The target is U6 snRNA-associated Sm-like protein LSm5: MEGSLLPLELVDKCIGSRIHIIMKSSDKEIVGTLLGFDDFVNVVLEDVTEFEMTPEGRRITKLDEILLNGNNIAMLIPGGEGPEV

The starting antibody Fv, with heavy (H:) and light (L:) chains each numbered sequentially: VH: EVQLVESGGGLVQPGGSLRLSCAASGFSIRSRGMNWVRQAPGKGLEWVGEIKNKAEGYTTHYAESVKGRFTISRDDSKNSLYLQMNSLKTEDTAVYYCARLGSGYYGGIKIRNSDSPWGQGTTVTVSS VL: DIVMTQTPLSLSVTPGQPASISCKSSQSLVDSDGDIYLNWVLQKPGQSPQRLIYEASIRASGVPDRFSGSGSGTDFTLKISRVEAEDVGVYYCMQDLYGITFGQGTKLEIK

Computed backbone of the complex, before any changes:
Amino acid sequence: MEGSLLPLELVDKCIGSRIHIIMKSSDKEIVGTLLGFDDFVNVVLEDVTEFEMTPEGRRITKLDEILLNGNNIAMLIPGGEGPEV
Amino acid sequence: EVQLVESGGGLVQPGGSLRLSCAASGFSIRSRGMNWVRQAPGKGLEWVGEIKNKAEGYTTHYAESVKGRFTISRDDSKNSLYLQMNSLKTEDTAVYYCARLGSGYYGGIKIRNSDSPWGQGTTVTVSS
Amino acid sequence: DIVMTQTPLSLSVTPGQPASISCKSSQSLVDSDGDIYLNWVLQKPGQSPQRLIYEASIRASGVPDRFSGSGSGTDFTLKISRVEAEDVGVYYCMQDLYGITFGQGTKLEIK
Repeated sequence: MEGSLLPLELVDKCIGSRIHIIMKSSDKEIVGTLLGFDDFVNVVLEDVTEFEMTPEGRRITKLDEILLNGNNIAMLIPGGEGPEV
Repeated sequence: EVQLVESGGGLVQPGGSLRLSCAASGFSIRSRGMNWVRQAPGKGLEWVGEIKNKAEGYTTHYAESVKGRFTISRDDSKNSLYLQMNSLKTEDTAVYYCARLGSGYYGGIKIRNSDSPWGQGTTVTVSS
Repeated sequence: DIVMTQTPLSLSVTPGQPASISCKSSQSLVDSDGDIYLNWVLQKPGQSPQRLIYEASIRASGVPDRFSGSGSGTDFTLKISRVEAEDVGVYYCMQDLYGITFGQGTKLEIK
């Protein structure tokens, strides 16, 4: 791939930065600081905020560190604070 | 605004003890390995030891010159690193730095450090 | 038991002229993924150390582009294209693949 950014190169540029992740389940979004990832885009995040839509409204959960399975990720968005409209 | 601030240095007699503290701000030490490095007067940098993150079992490693006398600990909830120094010798006289050095792992995935902060140092003098 | 050897140990440079510091390790600092575990650290007079270069060639944030690193395997070089008065201090190479090991340091002075 000459001259263009490969998808993993874009993720690599986010190391150390806030990243917004939209999960394949339509009810969850994750914001955290990207610490690392592997070739399958399993990602390690710290200082995490999870946003979940439930029957009782939006649920916000703080987590110290997580490993997200790449198979459950629909979208990776550099920056942002999450689903605040 | 990432900062590490050491404290607890001072003058102590040979055979004595001191406990150094390092407070982190602007980042969480929770997922990081942390290190102590010292510098004797007029000398180069000498690694003292490390403590791994929780995912790596908080495992510690020490330079041979301090093994058995120094103990590194951390309190992730206070975002702090500690160095307990016992049976101090005159050759332990140095400025002691805490630093985030090296890489760590979480769930088999390498944690990469784009930044490597060092503290300002705290002076330990071991003299009669 | 990695040994890190720097040359020269002392360097006196006219302002505006280039400088070069060599670091050799007793073992390869490249892992199986091709990542390079060689860092350059500067300690300015009266200050704590600060990282200049990581992964042999990547400048840390805020480091001027007159600083460049190169090398792989066991042989590494730090270059300063045009030395300025603020560049004085002691330069250390540091490996972080097998624990942490510093080189002896290279003192850079302005003549």

Every structure and effect described here is a prediction, and none comes from measurement.

The first mutant combines H:Tyr106→Asn with H:Gly107→Asp and is predicted to impair binding severely. In the parent, these CDR-H3 residues meet a target strand surface: the tyrosine lies against Val44, Glu65 and Leu67, and the glycine grazes Leu67. The mutant has no reliable pose, but losing the ring and placing an acid beside a leucine are both plausible costs.

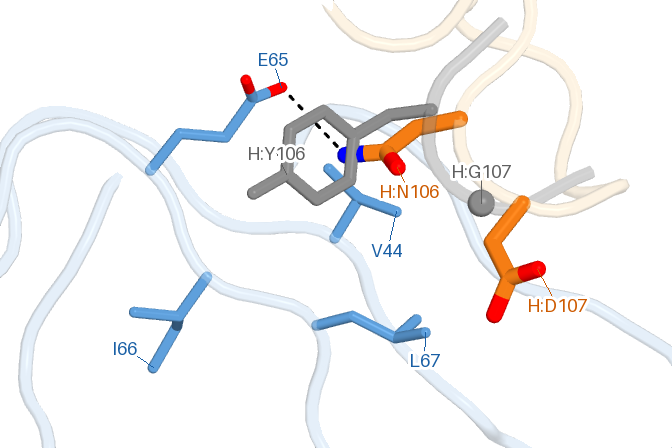
H:Tyr106→Asn and H:Gly107→Asp near target Val44, Glu65 and Leu67, with old side chains gray, new ones orange and target residues blue. Throughout, dashed lines are the polar contacts of just the one model drawn; some don't hold up in repeat predictions, and the text doesn't count them.

Pairing H:Tyr106→Thr with H:Ile109→Tyr gives a far poorer predicted binder. The parent's H:Ile109 nestles among target Gly36, Phe37, Asn42, Val44 and Leu67. Tyrosine may be too bulky there, and threonine too short to replace the ring at H:106, although the new contacts cannot be modelled with confidence.

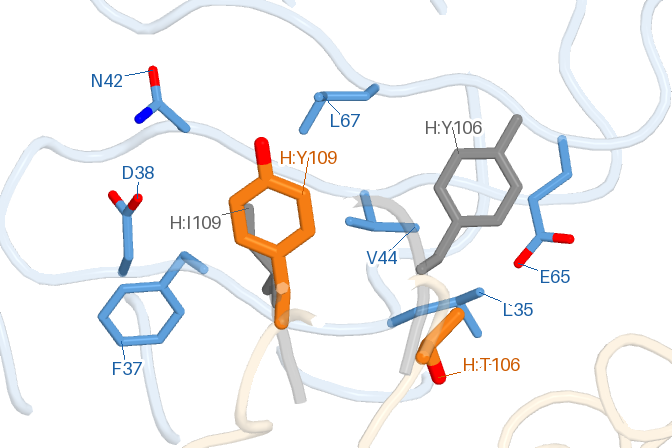
H:Tyr106→Thr and H:Ile109→Tyr with target Phe37, Asn42, Val44, Glu65 and Leu67.

H:Ile109→Phe with H:Arg112→Lys is predicted to destabilize the complex greatly. H:Arg112 normally forms a salt bridge with Asp12 on a target helix, rests on target Ile15 and makes a backbone-to-backbone hydrogen bond with target Leu35. The mutant's placement is uncertain, and this pair alone cannot separate the aromatic bulk from the change of cation.

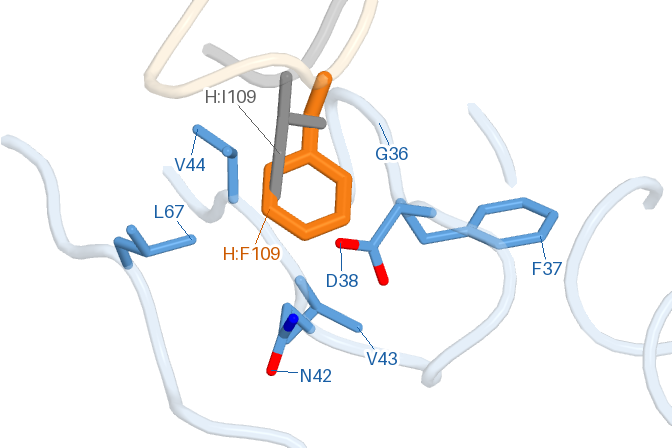
H:Ile109→Phe, overlaid on the parent's pose, among target Gly36, Phe37, Asn42 and Val44.

Combining H:Arg112→Lys with L:Ile100→Val leaves predicted binding essentially unchanged, and the parent is retained. Lysine preserves the arginine's interactions with target Asp12, Ile15 and Leu35, while neither residue at L:100 makes a lasting target contact. This tolerance suggests that H:Phe109 is the main liability in the previous mutant.

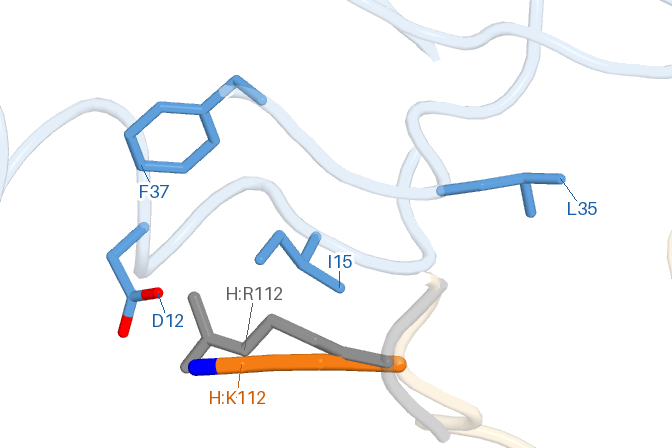
H:Arg112→Lys beside target Asp12, Ile15 and Leu35.

The mutant carrying H:Ile109→Tyr and H:Ser114→Thr underperforms in silico. The original serine only brushes target Ile15 and Gly16, whereas the isoleucine is closely packed. An aromatic ring at H:109 is again the likelier cause, though there is no dependable pose to confirm it.

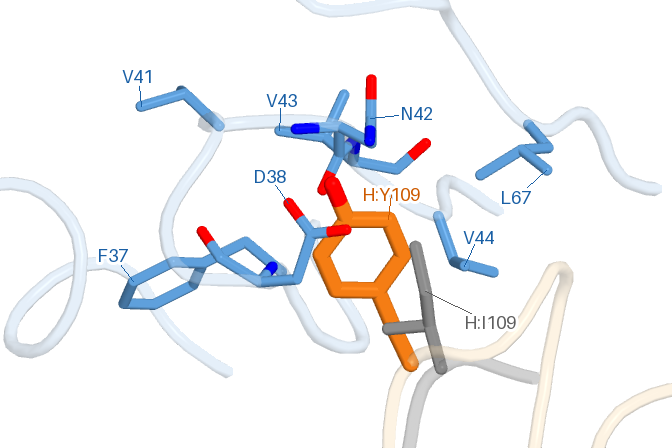
H:Ile109→Tyr, superposed on the parent's pose, near target Phe37, Asn42 and Val44.

Together, H:Ser31→Arg and H:Ile109→Trp are predicted to diminish binding sharply. In the parent's CDR-H1, H:Ser31 hydrogen-bonds to target Glu46 and touches Glu65. Arginine might seem suited to those acids, yet no convincing complex emerges. Tryptophan probably crowds the isoleucine's site, and the arginine's own effect remains unknown.

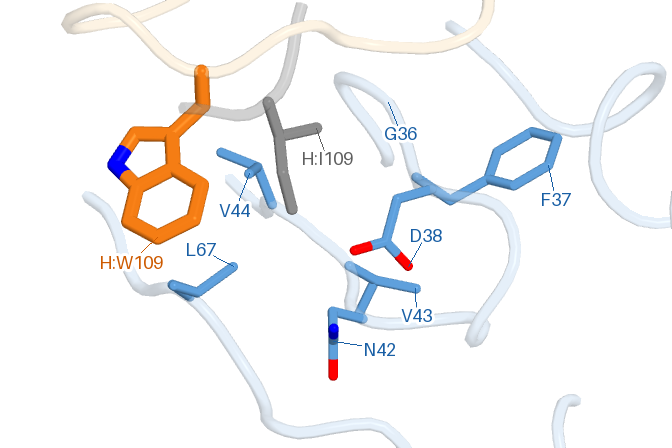
H:Ile109→Trp amid target Gly36, Phe37, Asn42 and Val44.

H:Ser31→Met with H:Lys110→Arg is predicted to improve binding, and both substitutions pass into the new parent. Methionine gives up the hydrogen bond to target Glu46 but keeps Glu65 and reaches Leu35. H:Arg110, like the lysine, only skims the target near Leu35 and Gly36. Elsewhere, H:Arg30 stops packing against target Glu65, and H:Ile109 leaves Leu67. The methionine's hydrophobic contact is the likeliest benefit, although it is not tested alone.

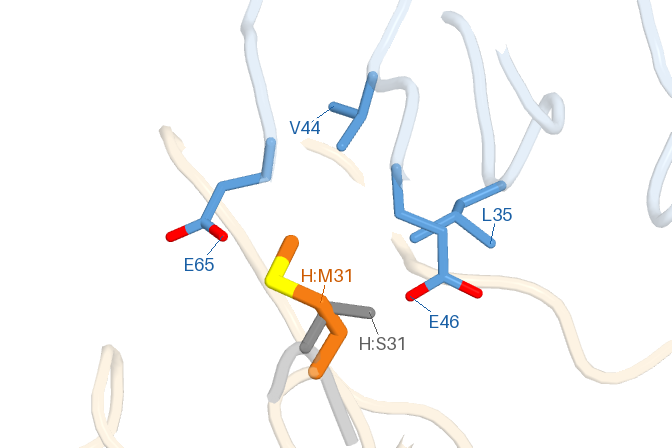
H:Ser31→Met near target Leu35, Glu46 and Glu65.

Introducing H:Ile109→Leu and H:Ile111→Asn yields a much poorer predicted binder. The parent's H:Ile111 covers target Leu35 and Val44, a nonpolar patch that offers an amide little compensation for shedding water. Leucine keeps H:109 hydrophobic but shifts its branch point. With the binding mode unresolved, either change could be responsible.

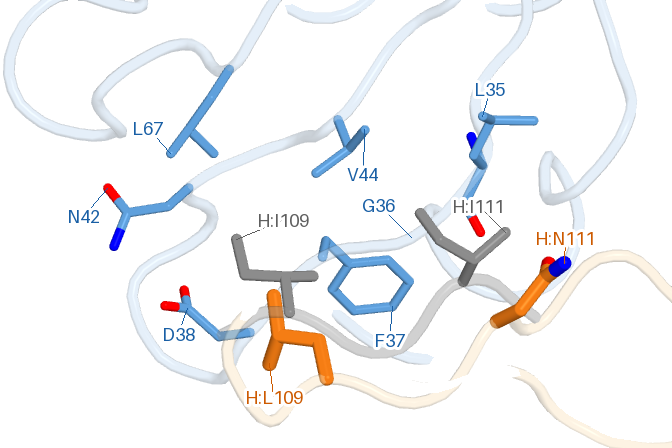
H:Ile109→Leu and H:Ile111→Asn, overlaid on the parent's pose, with target Leu35, Phe37 and Val44.

H:Tyr106→Trp plus H:Ile111→Leu is predicted to diminish binding. Tryptophan retains target Val44 but loses Glu65 and Leu67, and H:Arg30 no longer packs against target Asp64. Leucine keeps the isoleucine's contacts with target Leu35 and Val44, so the fit of the larger ring is the more apparent problem.

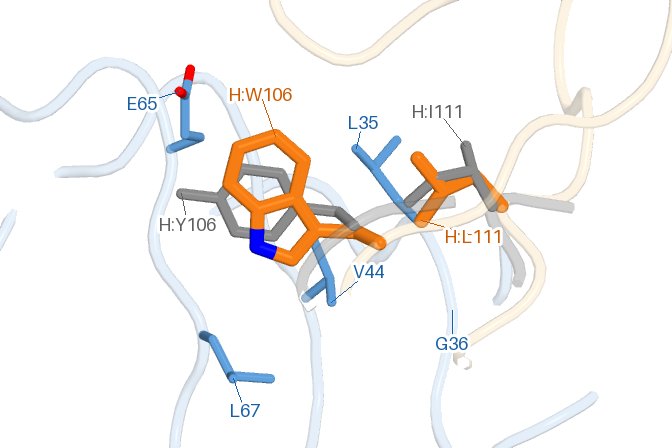
H:Tyr106→Trp and H:Ile111→Leu beside target Leu35, Val44, Glu65 and Leu67.

With H:Arg32→Asn and H:Arg112→Tyr, the Fv underperforms badly in silico. Both substitutions remove a positive charge: H:Arg32 pairs with target Glu46 in the starting design, and H:Arg112 with Asp12 in the parent. No trustworthy pose is available, but weaker attraction to this acidic surface is a reasonable explanation.

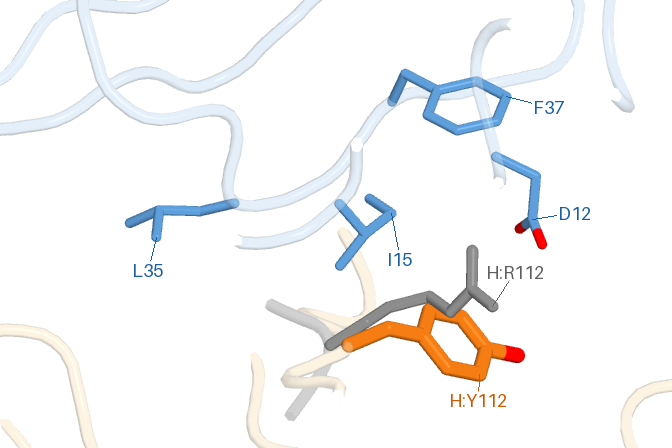
H:Arg112→Tyr, placed on the parent's pose, near target Asp12, Ile15 and Leu35.

The pairing of H:Met31→Ile and H:Ile109→Leu is predicted to destabilize the complex severely. The shorter, branched isoleucine may not span target Leu35 and Glu65 as methionine does, though the mutant's contacts are uncertain. Both mutants containing H:Leu109 fare poorly, hinting that shape matters there as well as hydrophobicity.

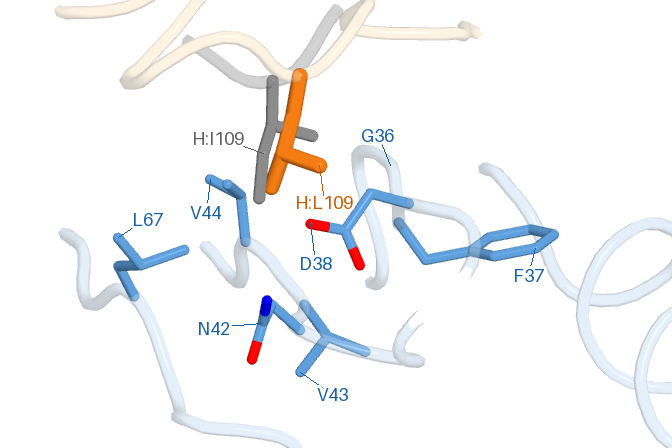
H:Ile109→Leu among target Gly36, Phe37, Asn42 and Val44.

H:Ser114→Thr together with L:Ile58→Lys is predicted to boost binding, and this mutant becomes the parent. Threonine, with its extra methyl group, settles against target Ile15, which serine only grazes. In CDR-L2, lysine replaces a residue with no persistent contact and forms a salt bridge to target Asp12, joining H:Arg112 on that acid. Either or both may supply the gain.

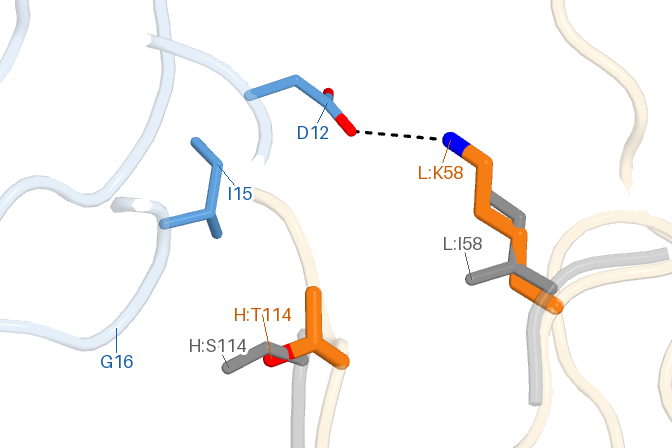
H:Ser114→Thr and L:Ile58→Lys with target Asp12, Ile15 and Gly16.

The mutant bearing H:Tyr106→Phe and H:Arg112→Gln is a far poorer predicted binder. Phenylalanine maintains the ring's contacts with target Val44, Glu65 and Leu67. Glutamine keeps target Ile15 and the backbone bond to Leu35, but reduces the Asp12 salt bridge to a neutral hydrogen bond, while H:Thr114 slips off Ile15. The lost charge seems more consequential than the lost hydroxyl.

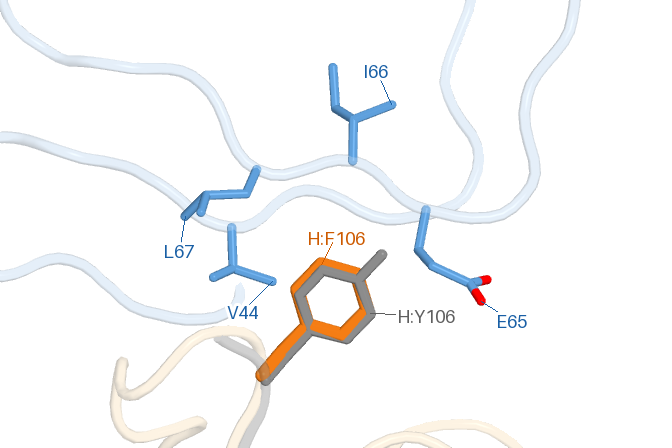
H:Tyr106→Phe beside target Val44, Glu65 and Leu67.

H:Arg30→Ser alongside H:Arg112→Lys is predicted to impair binding greatly. Serine loses the packing and salt bridge that H:Arg30 makes with Asp64 in a target loop. Lysine again preserves the interactions at H:112. Since it is tolerated in an earlier parent, the penalty probably comes from H:30.

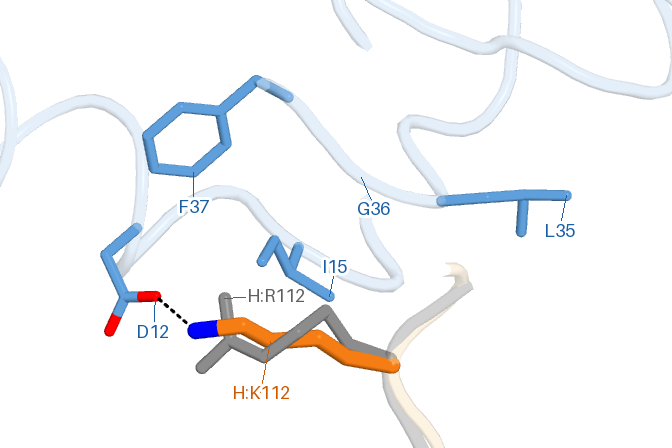
H:Arg112→Lys with target Asp12, Ile15 and Leu35.

The combination of H:Gly107→Lys and H:Thr114→Lys is predicted to stabilize the complex, and both are carried forward. H:Lys107 lies against target Leu67, which H:Tyr106 relinquishes, while H:Lys114 touches target Ile15 more lightly than threonine does. These contacts do not clearly explain the gain. Neither lysine forms a salt bridge, but their charges may help at longer range against an acidic target.

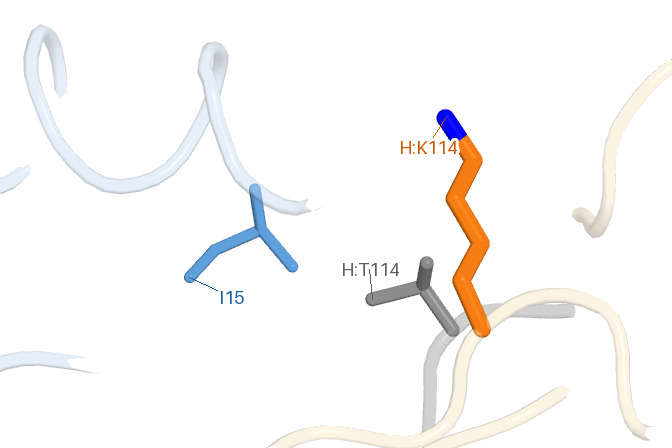
H:Thr114→Lys next to target Ile15.

A mutant with H:Tyr106→Trp and H:Arg112→Ser underperforms by a wide margin in silico. Tryptophan adds target Ile66 and Leu67 to the ring's contacts, and H:Lys114 closes on target Ile15, though H:Ile109 loses Gly36. Serine retains target Ile15 and the Leu35 backbone bond but gives up Asp12. The extra packing apparently cannot repay the missing salt bridge.

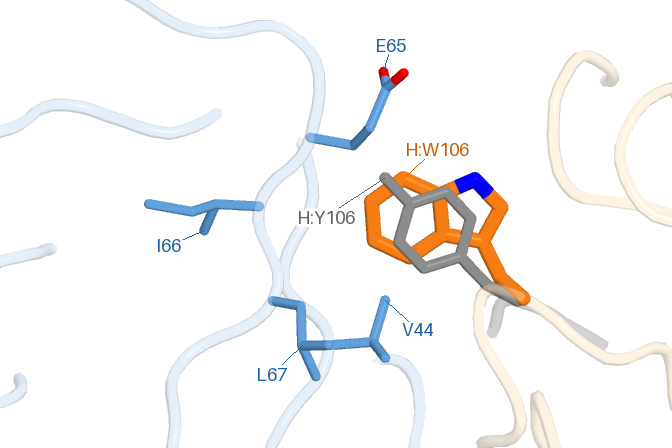
H:Tyr106→Trp near target Val44, Glu65, Ile66 and Leu67.

Coupling H:Arg112→Ser with H:Lys114→Tyr is predicted to diminish binding steeply. Tyrosine covers target Ile15 and Gly16 where lysine makes only glancing contact, and H:Tyr106 regains target Leu67. Serine again lacks the bridge to target Asp12, and a second positive charge is also gone. Every mutant that neutralizes H:112 falls far behind its parent, which argues for a cation there.

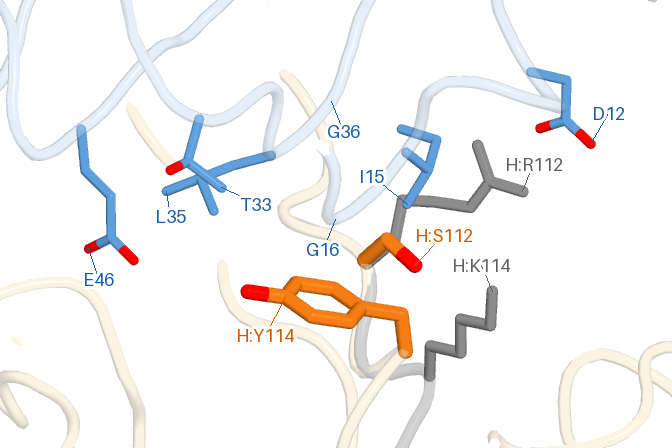
H:Arg112→Ser and H:Lys114→Tyr with target Asp12, Ile15, Gly16 and Leu35.

The best design carries H:Ser31→Met, H:Gly107→Lys, H:Lys110→Arg, H:Ser114→Lys and L:Ile58→Lys, and far outperforms the starting Fv in silico: VH: EVQLVESGGGLVQPGGSLRLSCAASGFSIRMRGMNWVRQAPGKGLEWVGEIKNKAEGYTTHYAESVKGRFTISRDDSKNSLYLQMNSLKTEDTAVYYCARLGSGYYKGIRIRNKDSPWGQGTTVTVSS VL: DIVMTQTPLSLSVTPGQPASISCKSSQSLVDSDGDIYLNWVLQKPGQSPQRLIYEASKRASGVPDRFSGSGSGTDFTLKISRVEAEDVGVYYCMQDLYGITFGQGTKLEIK

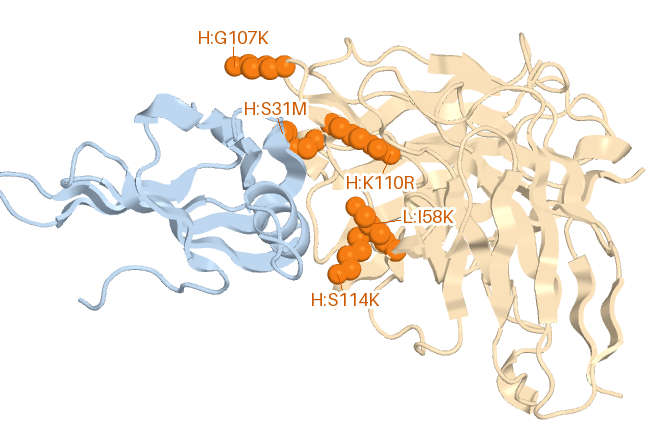
The whole final complex, with the target pale blue, the binder pale orange and side chains that differ from the start as orange spheres.

Against LSm5, the predictions favor a closely fitted hydrophobic center flanked by positive charge. The center consists of isoleucine at H:109 against target Gly36, Phe37, Asn42 and Val44, isoleucine at H:111 over Leu35 and Val44, and tyrosine at H:106 over Val44 and Glu65. Long, flexible side chains extend it, with H:Met31 reaching target Leu35 and H:Lys107 reaching Leu67.

On one flank, target Asp12 is best met by arginine or lysine at H:112, supported by L:Lys58. L:Glu55 also lies near that acid, a possible repulsion that remains untested. On the other flank, the models favor H:Arg30, which in the best design rests on target Asp64 and bridges to Glu65.

The changes to avoid are aromatics or leucine at H:109, small polar residues at H:106 or H:111, and loss of charge at H:30 or H:112, while tryptophan at H:106 shows no advantage. Because the substitutions come in pairs, these preferences are inferences, best supported for isoleucine at H:109 and a positive charge at H:112.